The binder covers a long, largely helical surface of a phasin domain-containing protein from Salibaculum, rich in methionines and aromatic rings, with a few charged side chains among them. It is a minibinder of 76 residues, folded into two helices.

Target: MTKKDKTADDPMGQVSEMMAQWQKMGLGAMNNMGAGWMEAMSDMGSEWLHFVSERVAKDVDFQHKLLHAKSPQDIQKIQSEFFQAAVDDYANETGKMVQLSRKVFEPDKDDG

Starting binder: MTDEQRRAFREFLSLMRRAWVGLLRQDQAYYRDYAARTDDPEVQRLIREYIDDAQRFIDIINRGTDEALAIADAAA

Folding the sequences together gives this model.
Amino acid sequence: MTKKDKTADDPMGQVSEMMAQWQKMGLGAMNNMGAGWMEAMSDMGSEWLHFVSERVAKDVDFQHKLLHAKSPQDIQKIQSEFFQAAVDDYANETGKMVQLSRKVFEPDKDDG
Amino acid sequence: MTDEQRRAFREFLSLMRRAWVGLLRQDQAYYRDYAARTDDPEVQRLIREYIDDAQRFIDIINRGTDEALAIADAAA
């Protein structure tokens, strides 16, 4: 079964747009803290793009498993494994977003 | 150090949030359609639990993004 992945929201299109914007920011690296800021943003961008790629693959795999599931027990197992991994993934990734913002804007100690 | 960089940082977070939430909303839509085409009440209930879980993930993303944005704003 094919999802409506090109009409309402297009997460893959948004990933492409983000990659283009990220490349543009790297090309126009014009900041006083240049290397450090660019490295932090590049690391987070790379990490996030990897996360999105893995999520898309896991979504497709999950959908395929559900299409072949024949019983509530099958679906419960598939969902449980998917949910457990997803909880960890989202919690970790949002934590990285908050930590990045803190590192950039809220130095814990002096900015030495 | 905070002018153009802060704007880019905020746009970066906004794009990340949109893509994340978009993925989860696509999942929810897919599973609502699947549940509507399945006659087994136990399958429908399990799918509904997943849709609720996905909404919980959306809430986590929105809260984390809002916190990160607030930190950037407070530093200005």

All structures and outcomes here are computed predictions, unverified by experiment. Every substitution is in the binder, and each mutant is built on, and compared with, the running best.

## Mutant 1: E4K, Q5N, A19K

Together, E4K, Q5N and A19K are predicted to be very detrimental to binding. Originally, E4 has no steady partner, Q5 rests on target W37, and A19 on target W48. The mutant cannot be placed reliably; a long, charged lysine may fit poorly where alanine meets a ring.

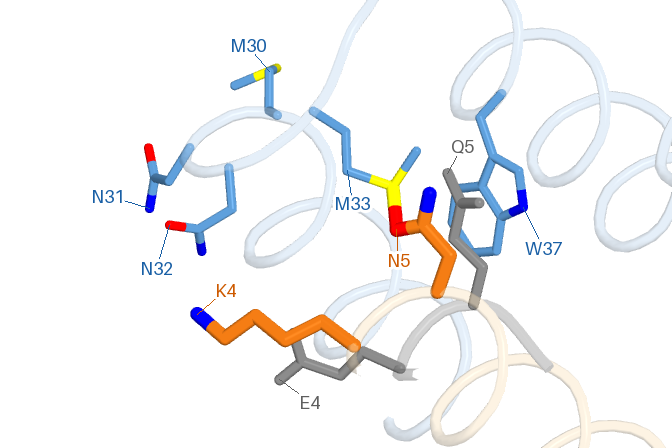
Q5N and E4K near target M33 and W37, with old side chains gray, new ones orange and target residues blue. These views use one predicted model apiece and draw its polar contacts as dashes; the text follows the consensus of the predictions, so the two can differ.

## Mutant 2: E49D, I60S

With E49D and I60S in place, the binder is predicted to bind worse. E49 only grazes target Q79, while I60 leans on target T94. The new contacts are uncertain, but serine offers much less nonpolar surface than isoleucine.

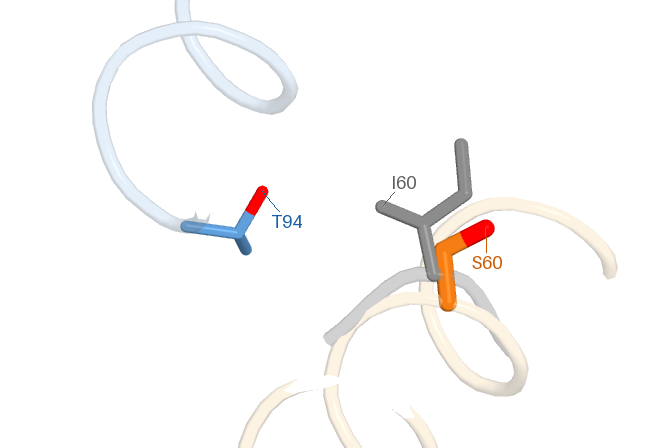
I60S beside target T94, overlaid on the earlier pose.

## Mutant 3: M16A

Predicted affinity drops with M16A. The methionine reaches target M44, W48 and M97. No dependable pose emerges for alanine, which is probably too short to fill this hydrophobic space.

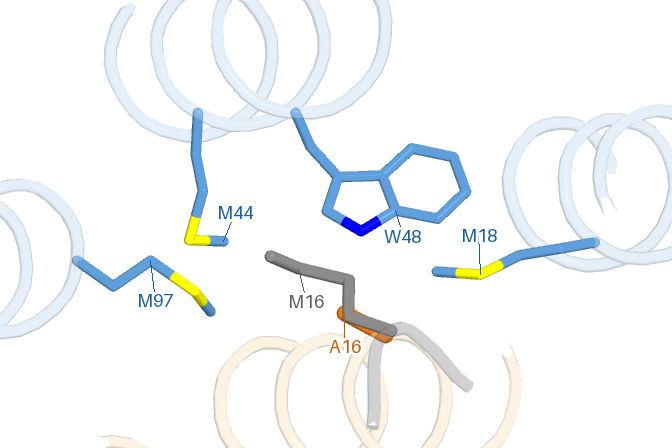
M16A with target M44, W48 and M97.

## Mutant 4: F12L

F12L leaves modelled binding about as it is. Leucine keeps the contacts with target M41 and M44 and trades target G45 for W22 and M25. This flexible, greasy patch apparently accepts either hydrophobic shape. The starting binder remains the running best.

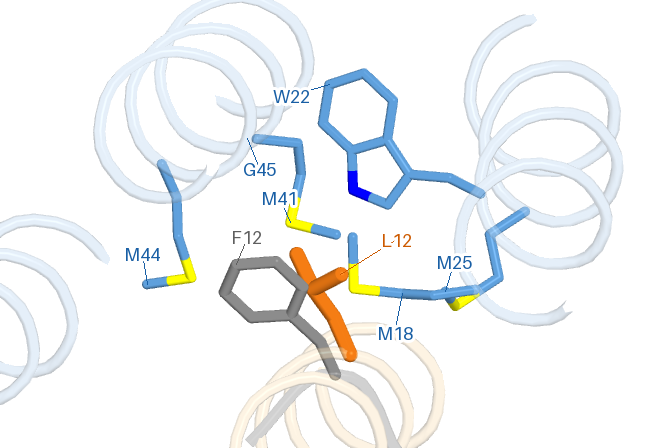
F12L among target W22, M25, M41, M44 and G45.

## Mutant 5: L15I, Q26K, L46I

The sequence containing L15I, Q26K and L46I is expected to bind far more loosely. Beforehand, L15 touches target M18, Q26 meets target P11, and L46 lies against target P72, I75 and Q76. With the mutant's position unresolved, the effects of altered branching and added charge cannot be separated.

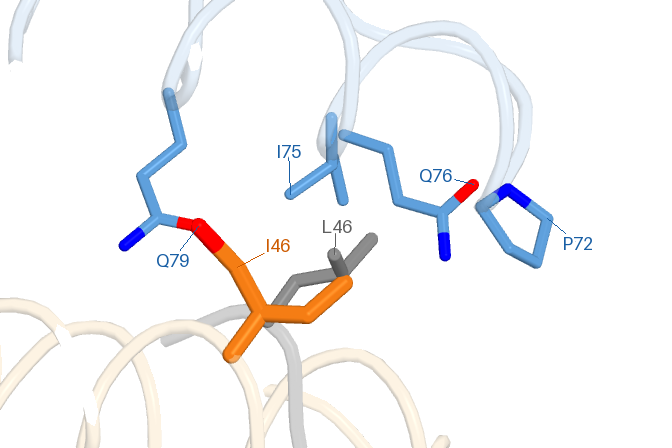
L46I near target P72, I75 and Q76.

## Mutant 6: F9H, D53T

In predicted binding, F9H with D53T is a step backward. F9 nestles among target M41, L100, S101 and F105, and D53 adjoins target F83. The mutant's pose is uncertain, though the more polar histidine may be a poor match for the mostly oily surroundings of F9.

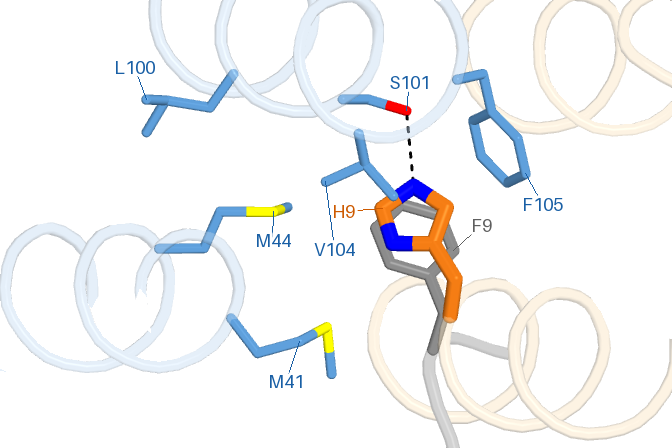
F9H among target M41, L100, S101 and F105.

## Mutant 7: R18H, V43W, A75V

Applied together, R18H, V43W and A75V are predicted to harm binding. R18 skims target Q14 and E17, V43 fits against target P72 and I75, and A75 meets target F105. The two enlarged side chains could cause crowding, but there is no trustworthy pose to confirm it.

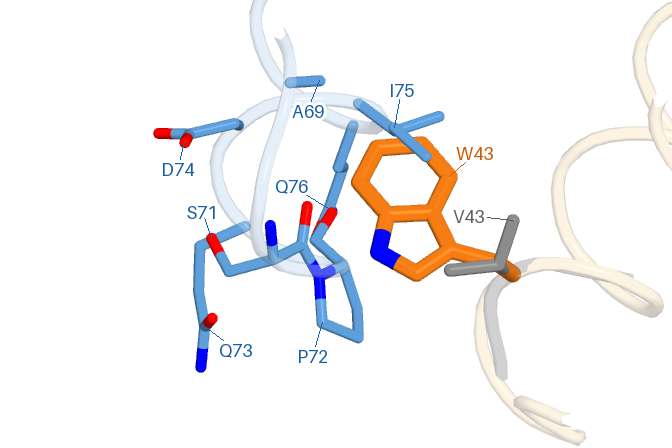
V43W near target P72 and I75, overlaid on the earlier pose.

## Mutant 8: M16I

With M16I, the binder is expected to bind better, and this becomes the running best. Isoleucine keeps target W48 but gives up target M44 and M97, and some contacts elsewhere also disappear, so contacts alone do not explain the gain. Perhaps isoleucine supplies the bulk that alanine lacks, with less flexibility to lose on binding than methionine.

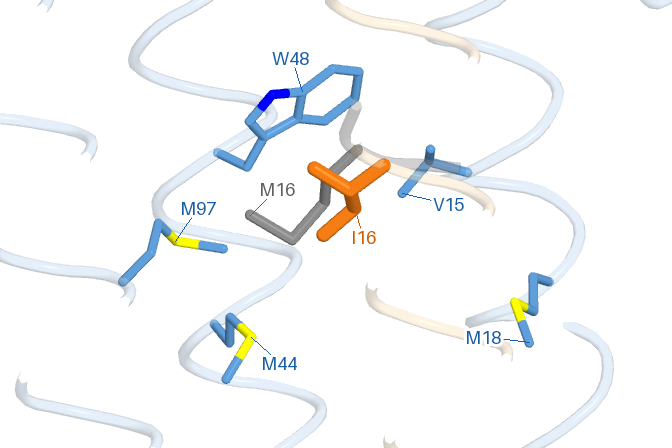
M16I with target M44, W48 and M97.

## Mutant 9: Y34M, A68V, I71Y

Computed affinity falls sharply with Y34M, A68V and I71Y. In the running best, Y34 touches target L67, A68 has a backbone hydrogen bond with target S101, and I71 contacts target S101, R102, F105 and E106. The mutant has no clear placement; extra bulk at 68 and 71 might push the helices apart.

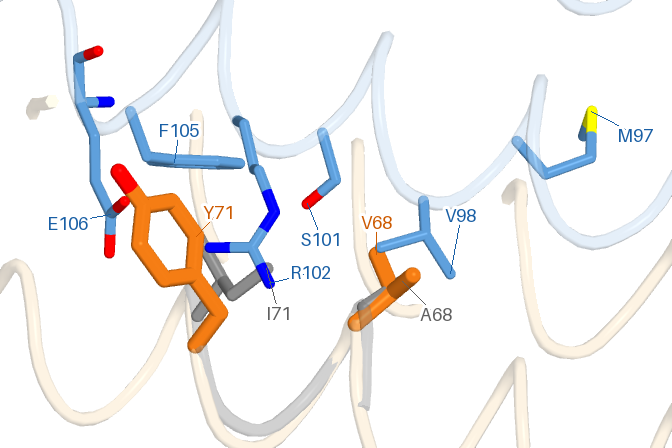
I71Y and A68V near target S101, R102 and F105, overlaid on the earlier pose.

## Mutant 10: F9Y, F57V

F9Y and F57V greatly weaken modelled binding. F9 sits against target M41, S101 and F105, while F57 covers target A86, V87 and Y90. Their replacements cannot be located reliably, but either burying a hydroxyl or shrinking a hydrophobic side chain could be costly.

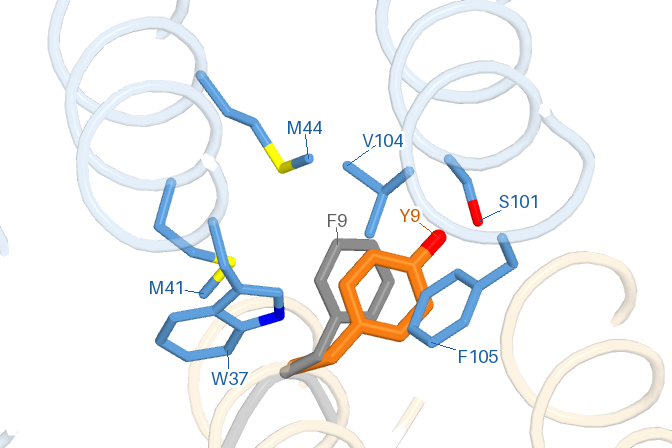
F9Y near target M41, S101 and F105, overlaid on the earlier pose.

## Mutant 11: A72P

The sequence containing A72P is predicted to bind much more loosely. A72 rests against target F105, and the mutant has no convincing pose. Proline lacks the amide hydrogen needed for helical hydrogen bonding, so it probably distorts the end of the second helix.

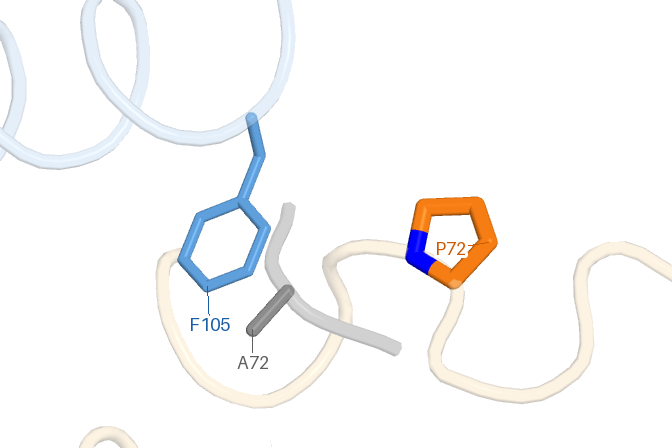
A72P beside target F105, overlaid on the earlier pose.

## Mutant 12: W20D, Y50W, F57M

In predicted binding, W20D, Y50W and F57M together improve on the running best, and all are carried forward. W20 spreads over target W48, F51, Y90, E93 and T94; the smaller aspartate still touches Y90 and hydrogen-bonds to W48. Tryptophan at 50 retains target F62, F82 and F83 and adds a hydrogen bond to target Q79. Methionine at 57 retains target A86, V87 and Y90 and also reaches F83.

Hydrogen bonds set within hydrophobic packing may account for the gain, though no single substitution can be credited.

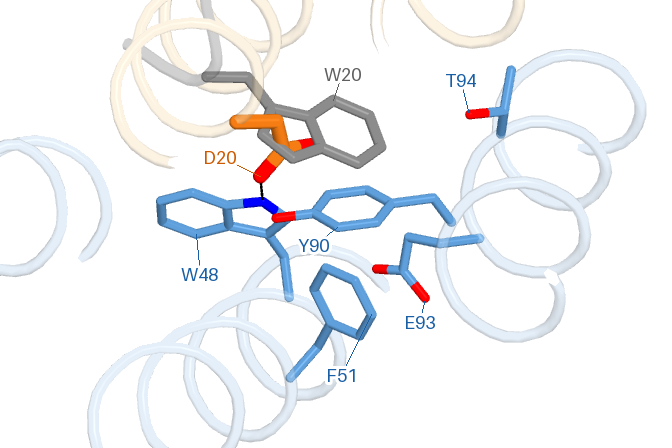
W20D with target W48, F51 and Y90.

## Mutant 13: F12Y, I47F, A72L

On this binder, F12Y, I47F and A72L are predicted to be strongly detrimental. Tyrosine at 12 keeps target W22, M41 and M44 but loses V15, M18 and G45, perhaps because its hydroxyl suits the greasy patch poorly. Position 47 shifts from brushing target Q79 to contacting L66. Leucine at 72 still meets target F105, but nearby A68 loses its hydrogen bond with target S101.

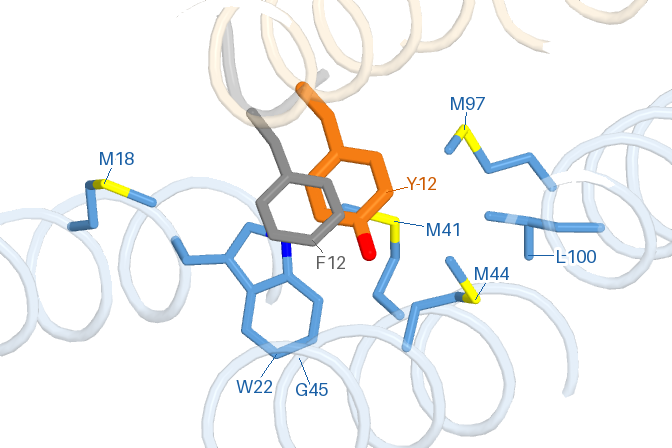
F12Y among target M18, W22, M41 and M44.

## Mutant 14: D20N, L24F, A68I

With D20N, L24F and A68I in place, the binder is predicted to bind far worse. Asparagine at 20 loses the hydrogen bond to target W48, while phenylalanine at 24 keeps leucine's partner, target Y90. Isoleucine at 68 only grazes target V98 and S101, and the backbone hydrogen bond is gone. Either lost bond could contribute.

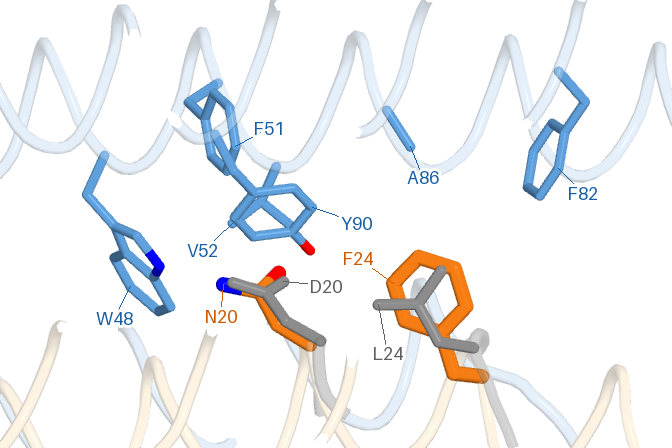
D20N and L24F near target W48, F51 and Y90.

## Mutant 15: L24A, D40Q

Expected affinity declines with L24A and D40Q. Alanine hardly reaches target Y90, which leucine contacts well. Loop position 40 remains at the fringe of target P72 either way, so the lost packing at 24 is the likelier cause.

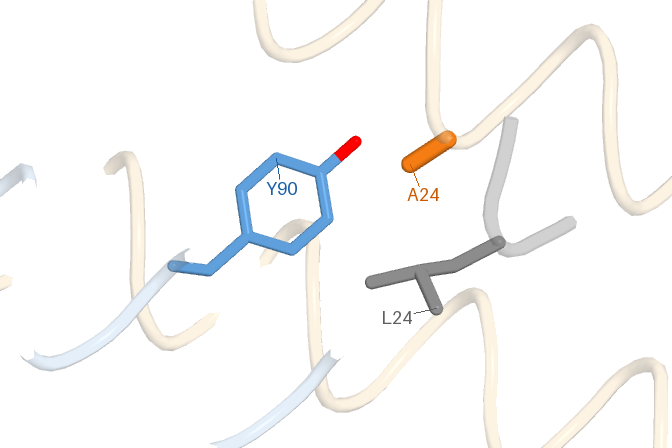
L24A beside target Y90.

## Mutant 16: I16M, G64V

I16M and G64V markedly weaken computed binding. In this background, both residues at 16 touch target W48 and M97, although the reversion undoes an earlier gain. Valine presses on target T94, which glycine only skims, and the first helix loses contacts with target M18, L100 and F105. The added bulk may shift the binder.

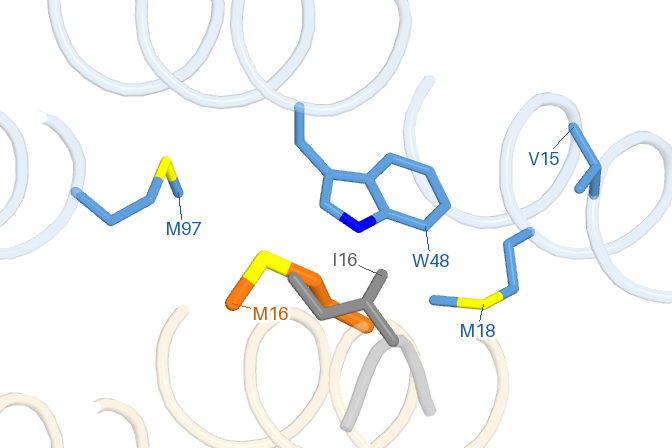
I16M with target W48 and M97.

## Mutant 17: E11I

The sequence containing E11I is expected to bind far more loosely. Glutamate only brushes target M18, and isoleucine finds no steady partner, so direct contacts explain little. Binder F12, L15 and A19 lose touch with target V15, Q14 and P11, respectively, suggesting an indirect effect on how the helix sits.

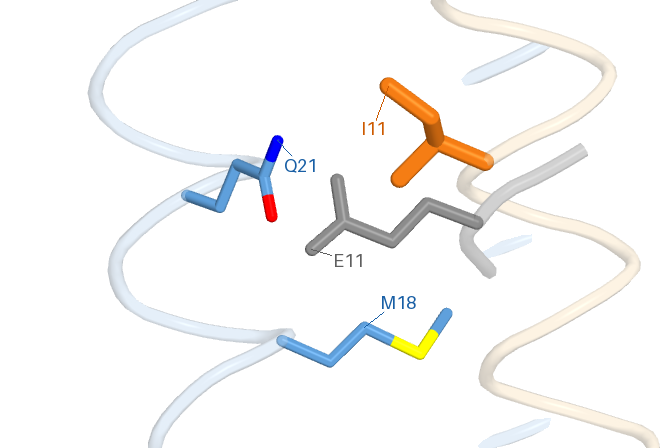
E11I near target M18 and Q21.

## Mutant 18: D20A, W50A, E67R

In predicted binding, D20A, W50A and E67R are a large step backward, and the pose becomes unreliable. The alanines remove the groups that hydrogen-bond to target W48 and Q79, along with the broad ring of W50. E67 forms a salt bridge with target R102, which arginine would probably repel.

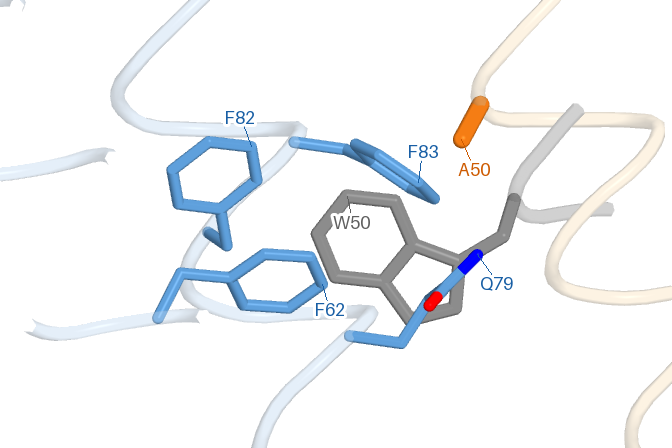
W50A with target F62, Q79, F82 and F83.

## Mutant 19: L13M, D27N

Together, L13M and D27N are predicted to benefit binding, and both are kept. L13 contacts target M97, whereas methionine only skims target M44 and M97. D27 lies close to target D59, pairing two negative charges; neutral asparagine hydrogen-bonds to it instead. Turning repulsion into attraction is the likelier explanation, although neither substitution is tried alone.

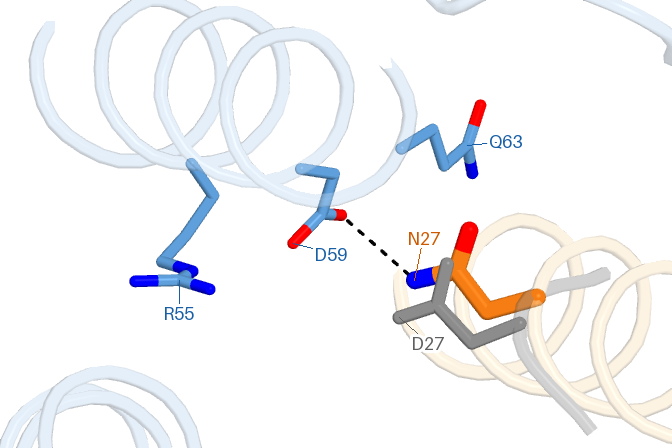
D27N near target R55, D59 and Q63.

## What the target favors

The best design overall carries L13M, M16I, W20D, D27N, Y50W and F57M. It has a confidently modelled interface and is predicted to bind far better than the starting binder.

Final binder: MTDEQRRAFREFMSLIRRADVGLLRQNQAYYRDYAARTDDPEVQRLIREWIDDAQRMIDIINRGTDEALAIADAAA

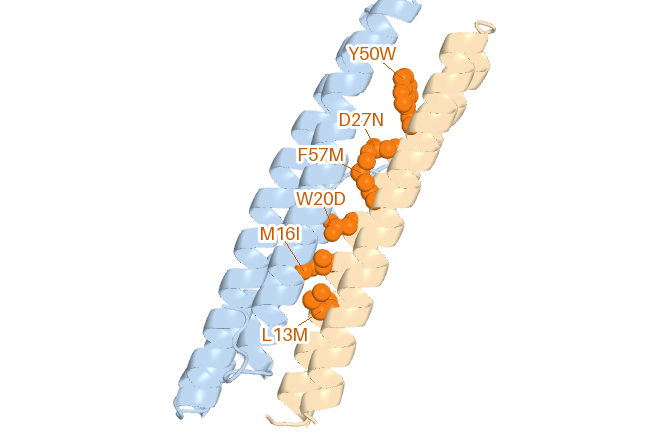
The final complex, with the target pale blue, the binder pale orange and the substituted side chains as orange spheres.

The predictions favor a hydrophobic interface along both binder helices. On the first, that means F9 against target M41 and F105, phenylalanine or leucine at 12 near target W22 and M44, isoleucine at 16 against target W48, and L24 against target Y90. On the second, W50 covers target F62 and F83, and M57 covers target V87 and Y90.

The favored designs add well-matched polar partners: binder D20 for target W48, N27 for target D59, W50 for target Q79, and E67 for target R102. They also keep binder residues 64, 68, 72 and 75 small. Much of this evidence comes from combined substitutions, so individual preferences remain tentative.

The predictions argue against alanine at 16 or 24, polar rings at 9 or 12, like charges facing target D59 or R102, proline at 72, and isoleucine in place of the peripheral E11.